The target is a TetR family transcriptional regulator from Alcanivorax hongdengensis, possibly just one domain of it. Its binding site is a mostly helical, hydrophobic surface with charged residues at the edges, and the starting design, a 65-residue minibinder, lays its first two helices across it.

Target sequence: MESGWAGAHALTICQRAGVSRGALHHHFPDGRYGLAALLVEQLLEQQLAGMPQCDSPLATMKATLRQLAEHPDDPAQLILMELWMASRSDTRLQETVLPVIHAGSQRMMASVTEHPAPDSQSGLDTLLSRLVLQGASMQLFSRSYDRRLLQQALYRFLELLDADPGPH

Starting binder sequence: MSEKEQIKEIIKEAVEDLKKGKKLSPEAAFSLKALADKAGLPEKYKKIIEALSKGDIKSVLEIIR

A model of the two together, with the target as the first chain:
């Protein structure tokens, strides 16, 4: 996968919004941050719309991991990761995008009725699941593992969580 | 400039890129389609974006007409 653009990034698309073509000499640098925020909001809305109703933060994370395992070529997680990573070195992108990411995460959790302590087994498994999602997204970006092996690893992790659900 | 106009300008750039032999990558096409949906652009823009990703300049030019 090295022919042509080896993955024109979502950030590149948003950055183009700040450049006009032709005889116009206007630049719209602020527009690219607005487009990045709009994109993040849309991707998170799409993720929420595809999610089953979940009772707990852990169930939400397990459903998210299952969606990634079943559709490892879906670029949404990769795009979100790219924007999240870019925001670490671009303060203006950070100020624009991170609040949208956080708000979308809260909306995904809005129907959750169970709120275990963060240091409970369920709370730690939720955090572990988030770390695995981030790691899997990085591996898809880096192409370090083939897609089938990543799927197997994600399903293996889900099996381990199911085998040790803890006391409640 | 509105988000609709910004997205239309990006699509115009992608058309010019395709004329030069540069296809819109699948990730860029996905992002542009998501933006077009969020901004409420007419459905023809998603068809243009899909044709750009497939390198189908003929379909792009026909839809733009």

All structures and binding outcomes here are computed, and none is measured. Each variant is compared with the parent sequence, meaning the best design so far, and every substitution is in the binder.

## Variant 1

Per the model, E to Y at position 3, Q to M at 6, E to D at 13 and D to E at 37 together probably boost affinity. In the first helix, Y3 keeps the glutamate's contacts with target L35 and L38 and adds G34. M6 stays against target G31 and L35 but leaves A17. Less polar side chains plausibly suit this leucine-rich patch, though no substitution is tested alone. D13 loses the salt bridge to target R16, and E37 remains peripheral. This becomes the parent sequence.

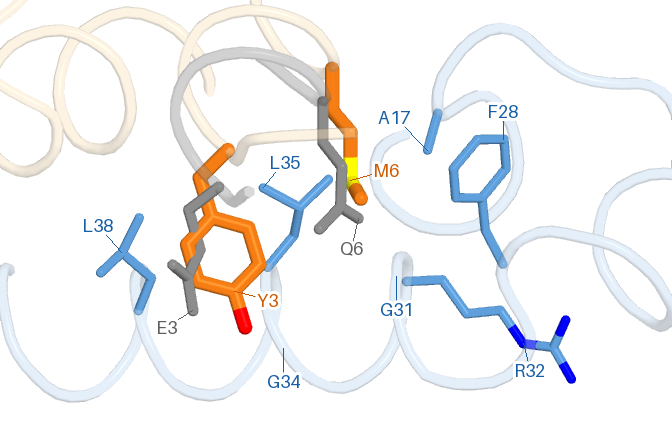
Q to M at 6 and E to Y at 3 near target G31, G34, L35 and L38, with old side chains gray, new ones orange and target residues blue. Throughout, dashed lines are the polar contacts of just the one model drawn; the text counts only contacts that most of the models share.

## Variant 2

Following L to E at position 61, the complex shows about the same predicted binding. Neither residue, out in the fourth helix, makes steady contact with the target. The parent sequence stays.

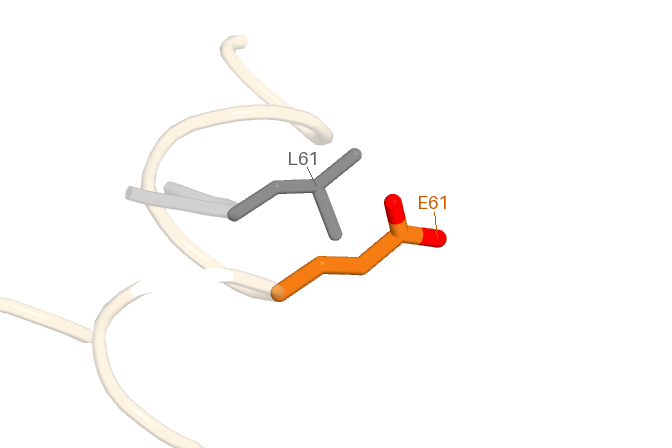
L to E at 61, with no target residue near enough to draw.

## Variant 3

The predicted change for K to D at position 38 is a large decrease in binding, and no reliable pose emerges. The binder's K38, in the second helix, rests against target L38, E41 and Q42 and forms salt bridges with E41 and E45. Aspartate is shorter and oppositely charged, so it probably trades attraction for repulsion. The lysine stays.

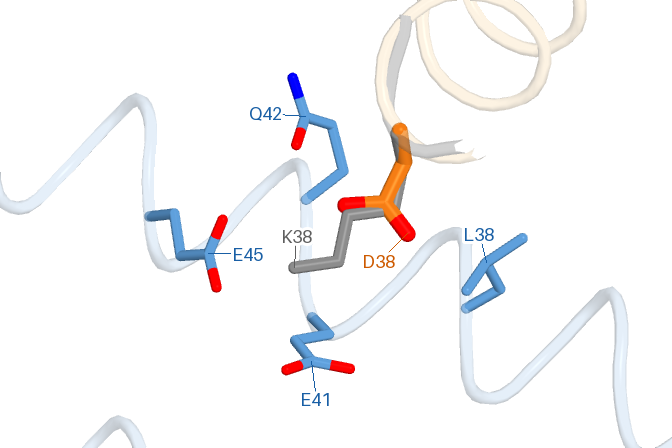
K to D at 38, overlaid on the parent pose beside target L38, E41, Q42 and E45.

## Variant 4

For E to D at position 9, the modelled effect on binding is neutral. The glutamate has no lasting target contact, and the aspartate only grazes target S20 and R21. It is not adopted.

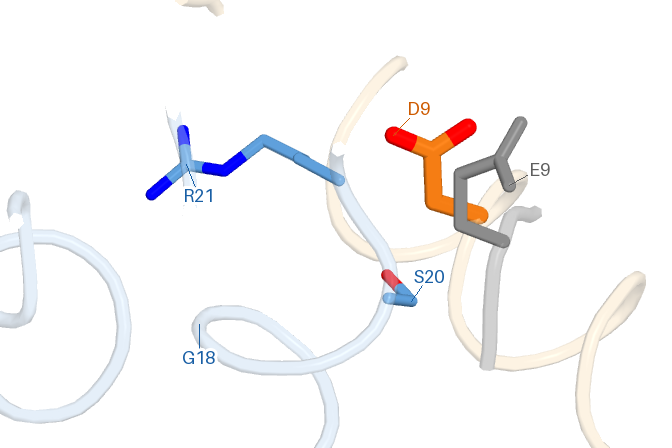
E to D at 9, near target S20 and R21.

## Variant 5

Per the model, Y to W at position 3, E to G at 9 and F to I at 30 probably lower affinity sharply, leaving the binder's placement uncertain. In the parent sequence, F30 spreads its ring across target L43, D74, P75, A76 and I79, which isoleucine may fail to cover. Tryptophan also adds bulk, and glycine can loosen a helix, so the cause is unresolved. None is kept.

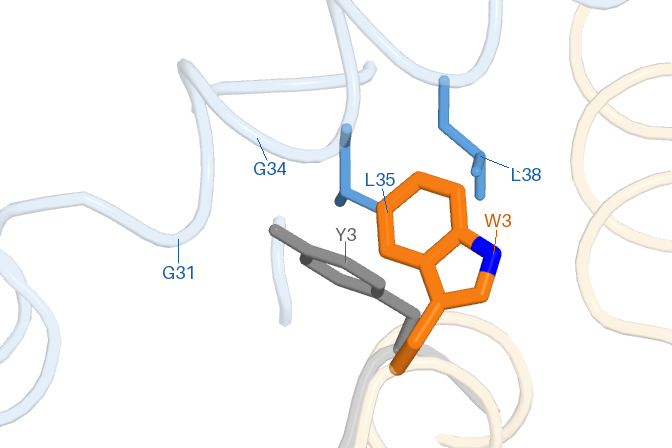
Y to W at 3, overlaid on the parent pose near target G34, L35 and L38.

## Variant 6

Following S to A at position 31, the complex shows improved predicted binding. In the second helix, the parent's serine lies against target L39, while alanine contacts both L39 and A10. A hydroxyl is costly to bury among nonpolar groups, and alanine also favors helices, so either effect could explain the gain. This becomes the parent sequence.

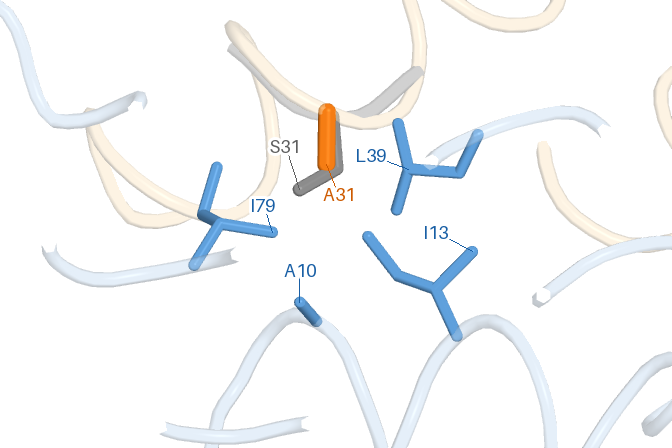
S to A at 31, among target A10, I13, L39 and I79.

## Variant 7

The computed change for Y to N at position 3, M to L at 6, D to W at 13 and L to Q at 32 is a steep drop in binding, with no dependable pose. N3 and Q32 put polar amides where the parent sequence covers target L35, L38 and I13, a likely cost. The branched L6 and the bulky W13, near target R16, may contribute too. All are discarded.

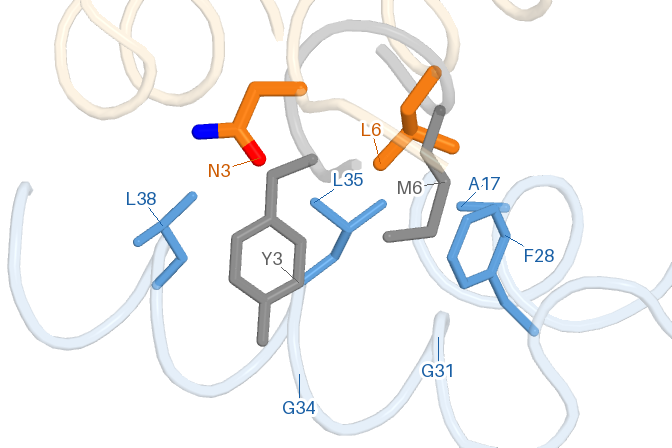
M to L at 6 and Y to N at 3, overlaid on the parent pose near target F28, G31, L35 and L38.

## Variant 8

For D to Q at position 17, A to S at 28 and E to R at 37, the predicted effect is unfavorable. The neutral Q17 loses the aspartate's salt bridge to target R16. S28 still meets target I13, but brings a hydroxyl to a hydrophobic partner. Either could outweigh the firmer contact R37 makes with target Q42. The parent sequence stays.

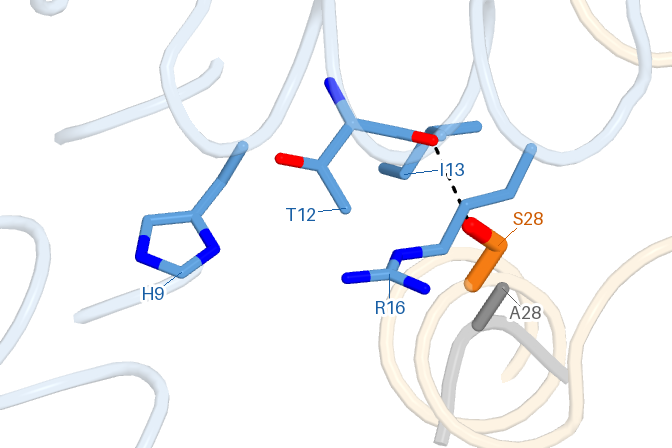
A to S at 28, near target H9, I13 and R16.

## Variant 9

Per the model, M to L at position 1, A to S at 28, F to L at 30 and E to F at 37 probably weaken binding greatly. The complex cannot be placed with confidence. These substitutions alter the residues covering target F28, I13 and the patch around P75, and add a ring near Q42. Losing the binder's F30 is a plausible cause, but is not isolated. None carries forward.

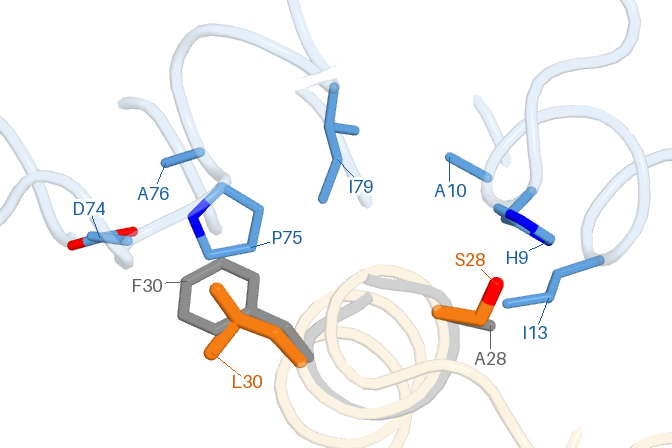
F to L at 30 and A to S at 28, overlaid on the parent pose near target I13, P75 and I79.

## Variant 10

Following Y to W at position 3, now alone, the complex shows impaired predicted binding. Tryptophan meets the same target residues as tyrosine: G34, L35 and L38. However, the binder's I7 loses contact with target L35, while its E27 gains contact with target F141. The larger ring may be nudging the binder out of its seat. Tyrosine stays.

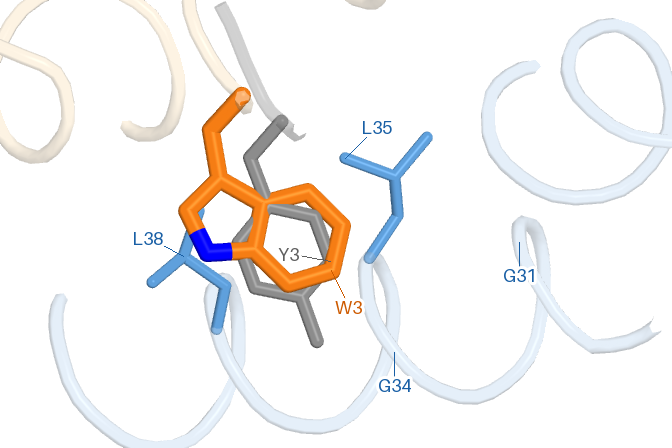
Y to W at 3, beside target G31, G34, L35 and L38.

## Variant 11

The predicted change in binding for S to E at position 25 is negligible. Both side chains sit in the loop before the second helix and lean on target H9, and the added charge finds no salt bridge. The parent sequence is unchanged.

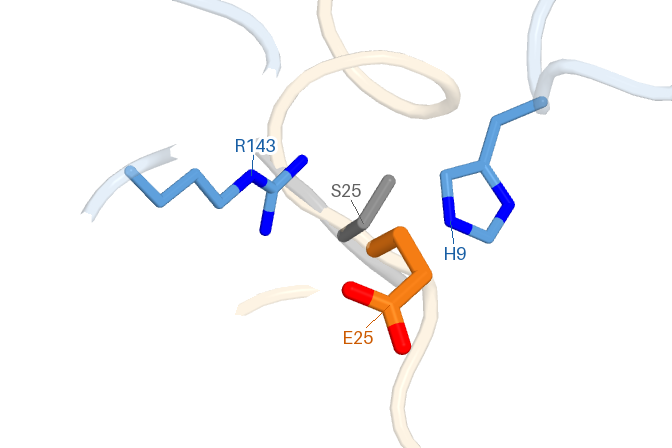
S to E at 25, near target H9 and R143.

## Variant 12

For S to Q at position 2, Y to W at 3, D to S at 17 and E to A at 27, the modelled effect on binding is unfavorable. Q2 settles against target F28, but S17 and A27 give up salt bridges to target R16 and R143. Since W3 is unfavorable alone, the cost of those lost bridges is unclear. The set is dropped.

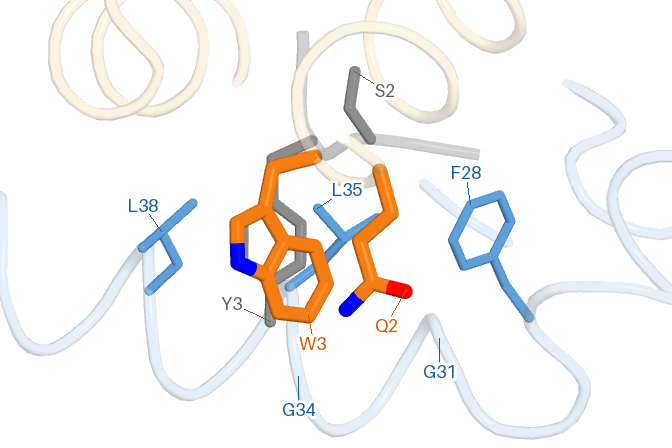
Y to W at 3 and S to Q at 2, near target F28, G34, L35 and L38.

## Variant 13

Per the model, Y to H at position 3, A to R at 14, F to S at 30 and K to R at 38 probably cut affinity severely, and no credible pose results. S30 removes the ring covering target P75 and I79, H3 offers a smaller, more polar ring, and R14 brings a like charge near target R16. The binder's R38 keeps its positive charge, but cannot be judged in this company. None is retained.

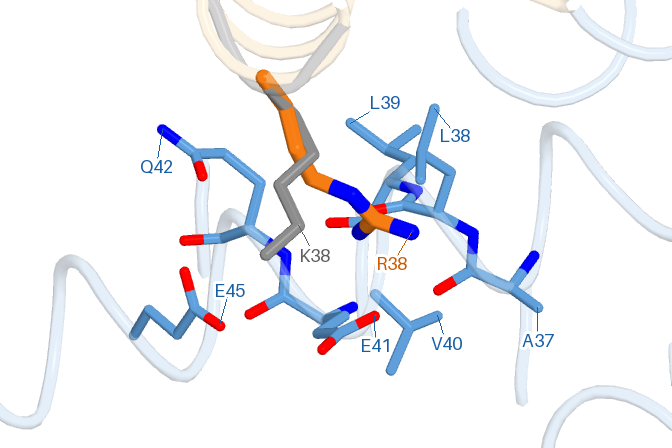
K to R at 38, overlaid on the parent pose near target L38, E41, Q42 and E45.

## Variant 14

Following A to W at position 34, the complex shows greatly impaired predicted binding and no well-defined pose. The alanine only brushes target L39, Q42, L43 and Q46. Light contact need not mean spare room: this part of the second helix faces the target closely, and tryptophan probably wedges the two apart. Alanine stays.

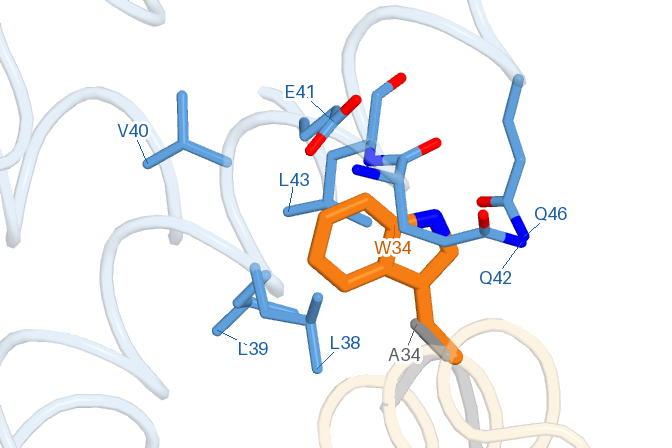
A to W at 34, overlaid on the parent pose near target L39, Q42, L43 and Q46.

## Variant 15

The computed change for D to F at position 17, F to V at 30, A to S at 31 and A to L at 34 is a large decrease in binding, without a trustworthy pose. Together they remove the acid paired with target R16, shrink the side chain over target P75, undo the favorable alanine at 31 and enlarge the one at 34. Any could contribute, and none is kept.

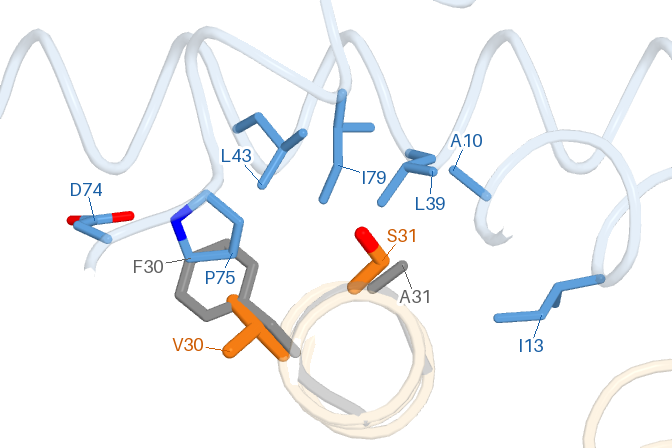
F to V at 30 and A to S at 31, overlaid on the parent pose near target A10, L39, P75 and I79.

## Variant 16

For M to I at position 1, M to V at 6 and E to N at 37, the predicted effect is strongly unfavorable. I1 leaves target F28 and merely skims L24. V6 keeps target F28 and L35 but exchanges G31 for A17, while N37 remains marginal. Stiff, branched side chains may follow this surface less well than flexible methionines, although these modest shifts do not fully explain so large a loss. The parent sequence stays.

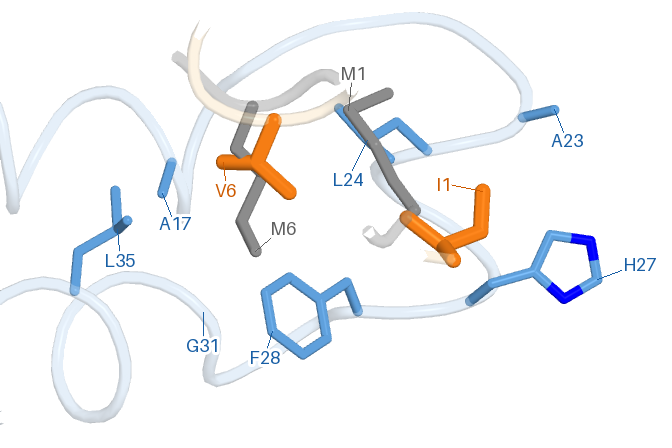
M to V at 6 and M to I at 1, near target A17, L24, F28, G31 and L35.

## Variant 17

Per the model, Y to N at position 3, I to Y at 10, P to W at 26 and K to N at 38 probably reduce affinity drastically, leaving the pose unresolved. N38 cannot form the salt bridges with target E41 and E45, and N3 gives up the ring over target L35 and L38. Y10 may crowd target I13 and A17, where isoleucine fits. The proline has no steady target contact, but may shape the second helix's start. All are discarded.

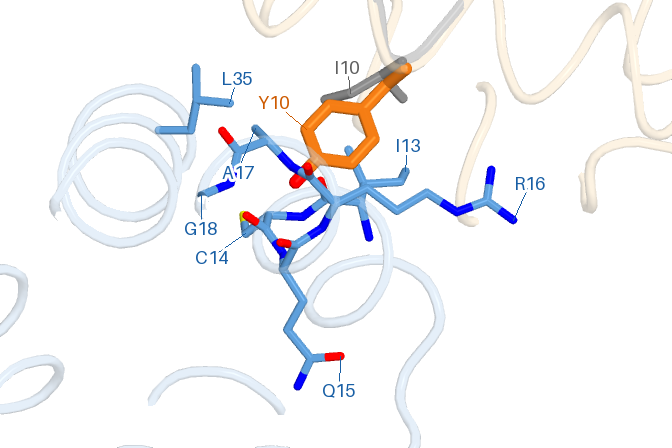
I to Y at 10, overlaid on the parent pose near target I13, R16 and A17.

## Variant 18

Following S to E at position 25, A to I at 36 and A to V at 39, the complex shows improved predicted binding. E25 rests on target H9, as serine does. In the second helix, I36 makes no steady target contact and V39 only just reaches target L38, so the contacts explain little. Because E25 alone is neutral, the larger hydrophobic residues may help by firming up the binder's own packing. This becomes the parent sequence.

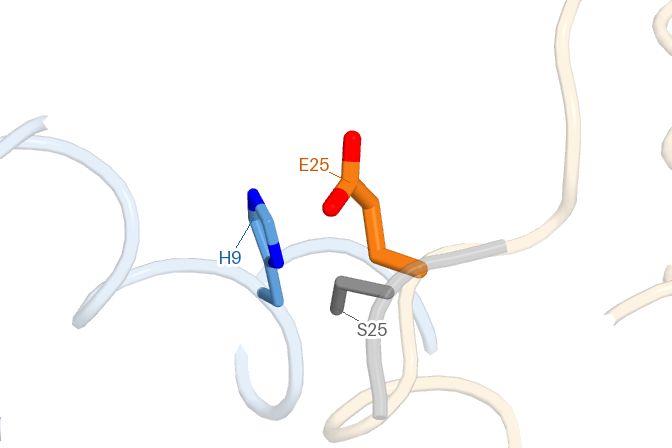
S to E at 25, beside target H9.

## Variant 19

The predicted change in binding for K to P at position 23 is minimal. Neither residue in this loop holds a contact with the target, and the loop appears to tolerate proline. It is not adopted.

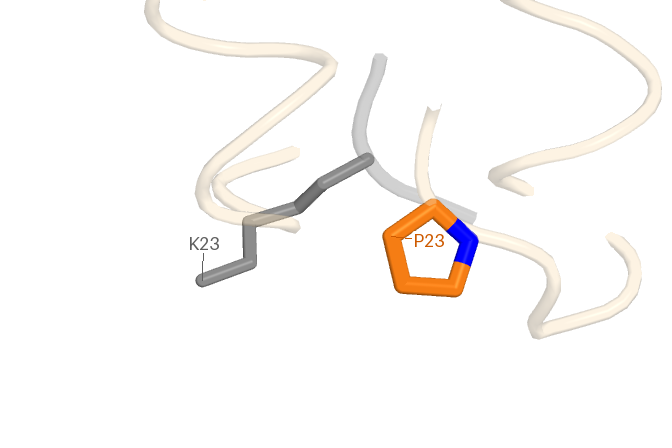
K to P at 23, with no target residue near enough to draw.

## The final design

The best design is variant 18, which also carries the substitutions from variants 1 and 6. It is predicted to bind far better than the starting design, with a confidently modelled interface.

Final binder sequence: MSYKEMIKEIIKDAVEDLKKGKKLEPEAAFALKALIEKVGLPEKYKKIIEALSKGDIKSVLEIIR

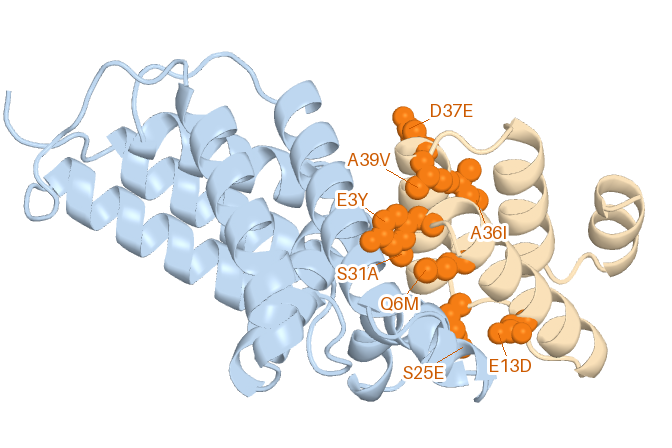
The final complex, with the target pale blue, the binder pale orange and side chains that differ from the start as orange spheres.

The predictions favor a binder that covers the target's hydrophobic surface with closely fitted side chains. Toward the binder's N-terminus, that means tyrosine at 3 over target G34, L35 and L38, methionines at 1 and 6 by target F28, and isoleucines at 7 and 10 against target L35 and I13. In the second helix, binder L32 and L35 cover target I13, L38 and L39, and F30 spans the patch from target L43 to I79. Every variant replacing F30 fares far worse, though always with other substitutions present.

Small nonpolar residues are favored at binder positions 31 and 34, and perhaps 28. At the edges, the predictions favor lysine at 38 facing target E41 and E45 and, less certainly, aspartate at 17 facing target R16. Isoleucine at 36 and valine at 39 may give indirect support, while positions 9, 23, 25 and 61 tolerate the single substitutions tried. They disfavor an acid at 38, tryptophan at 3 or 34, and polar groups pressed against the target's hydrophobic surface.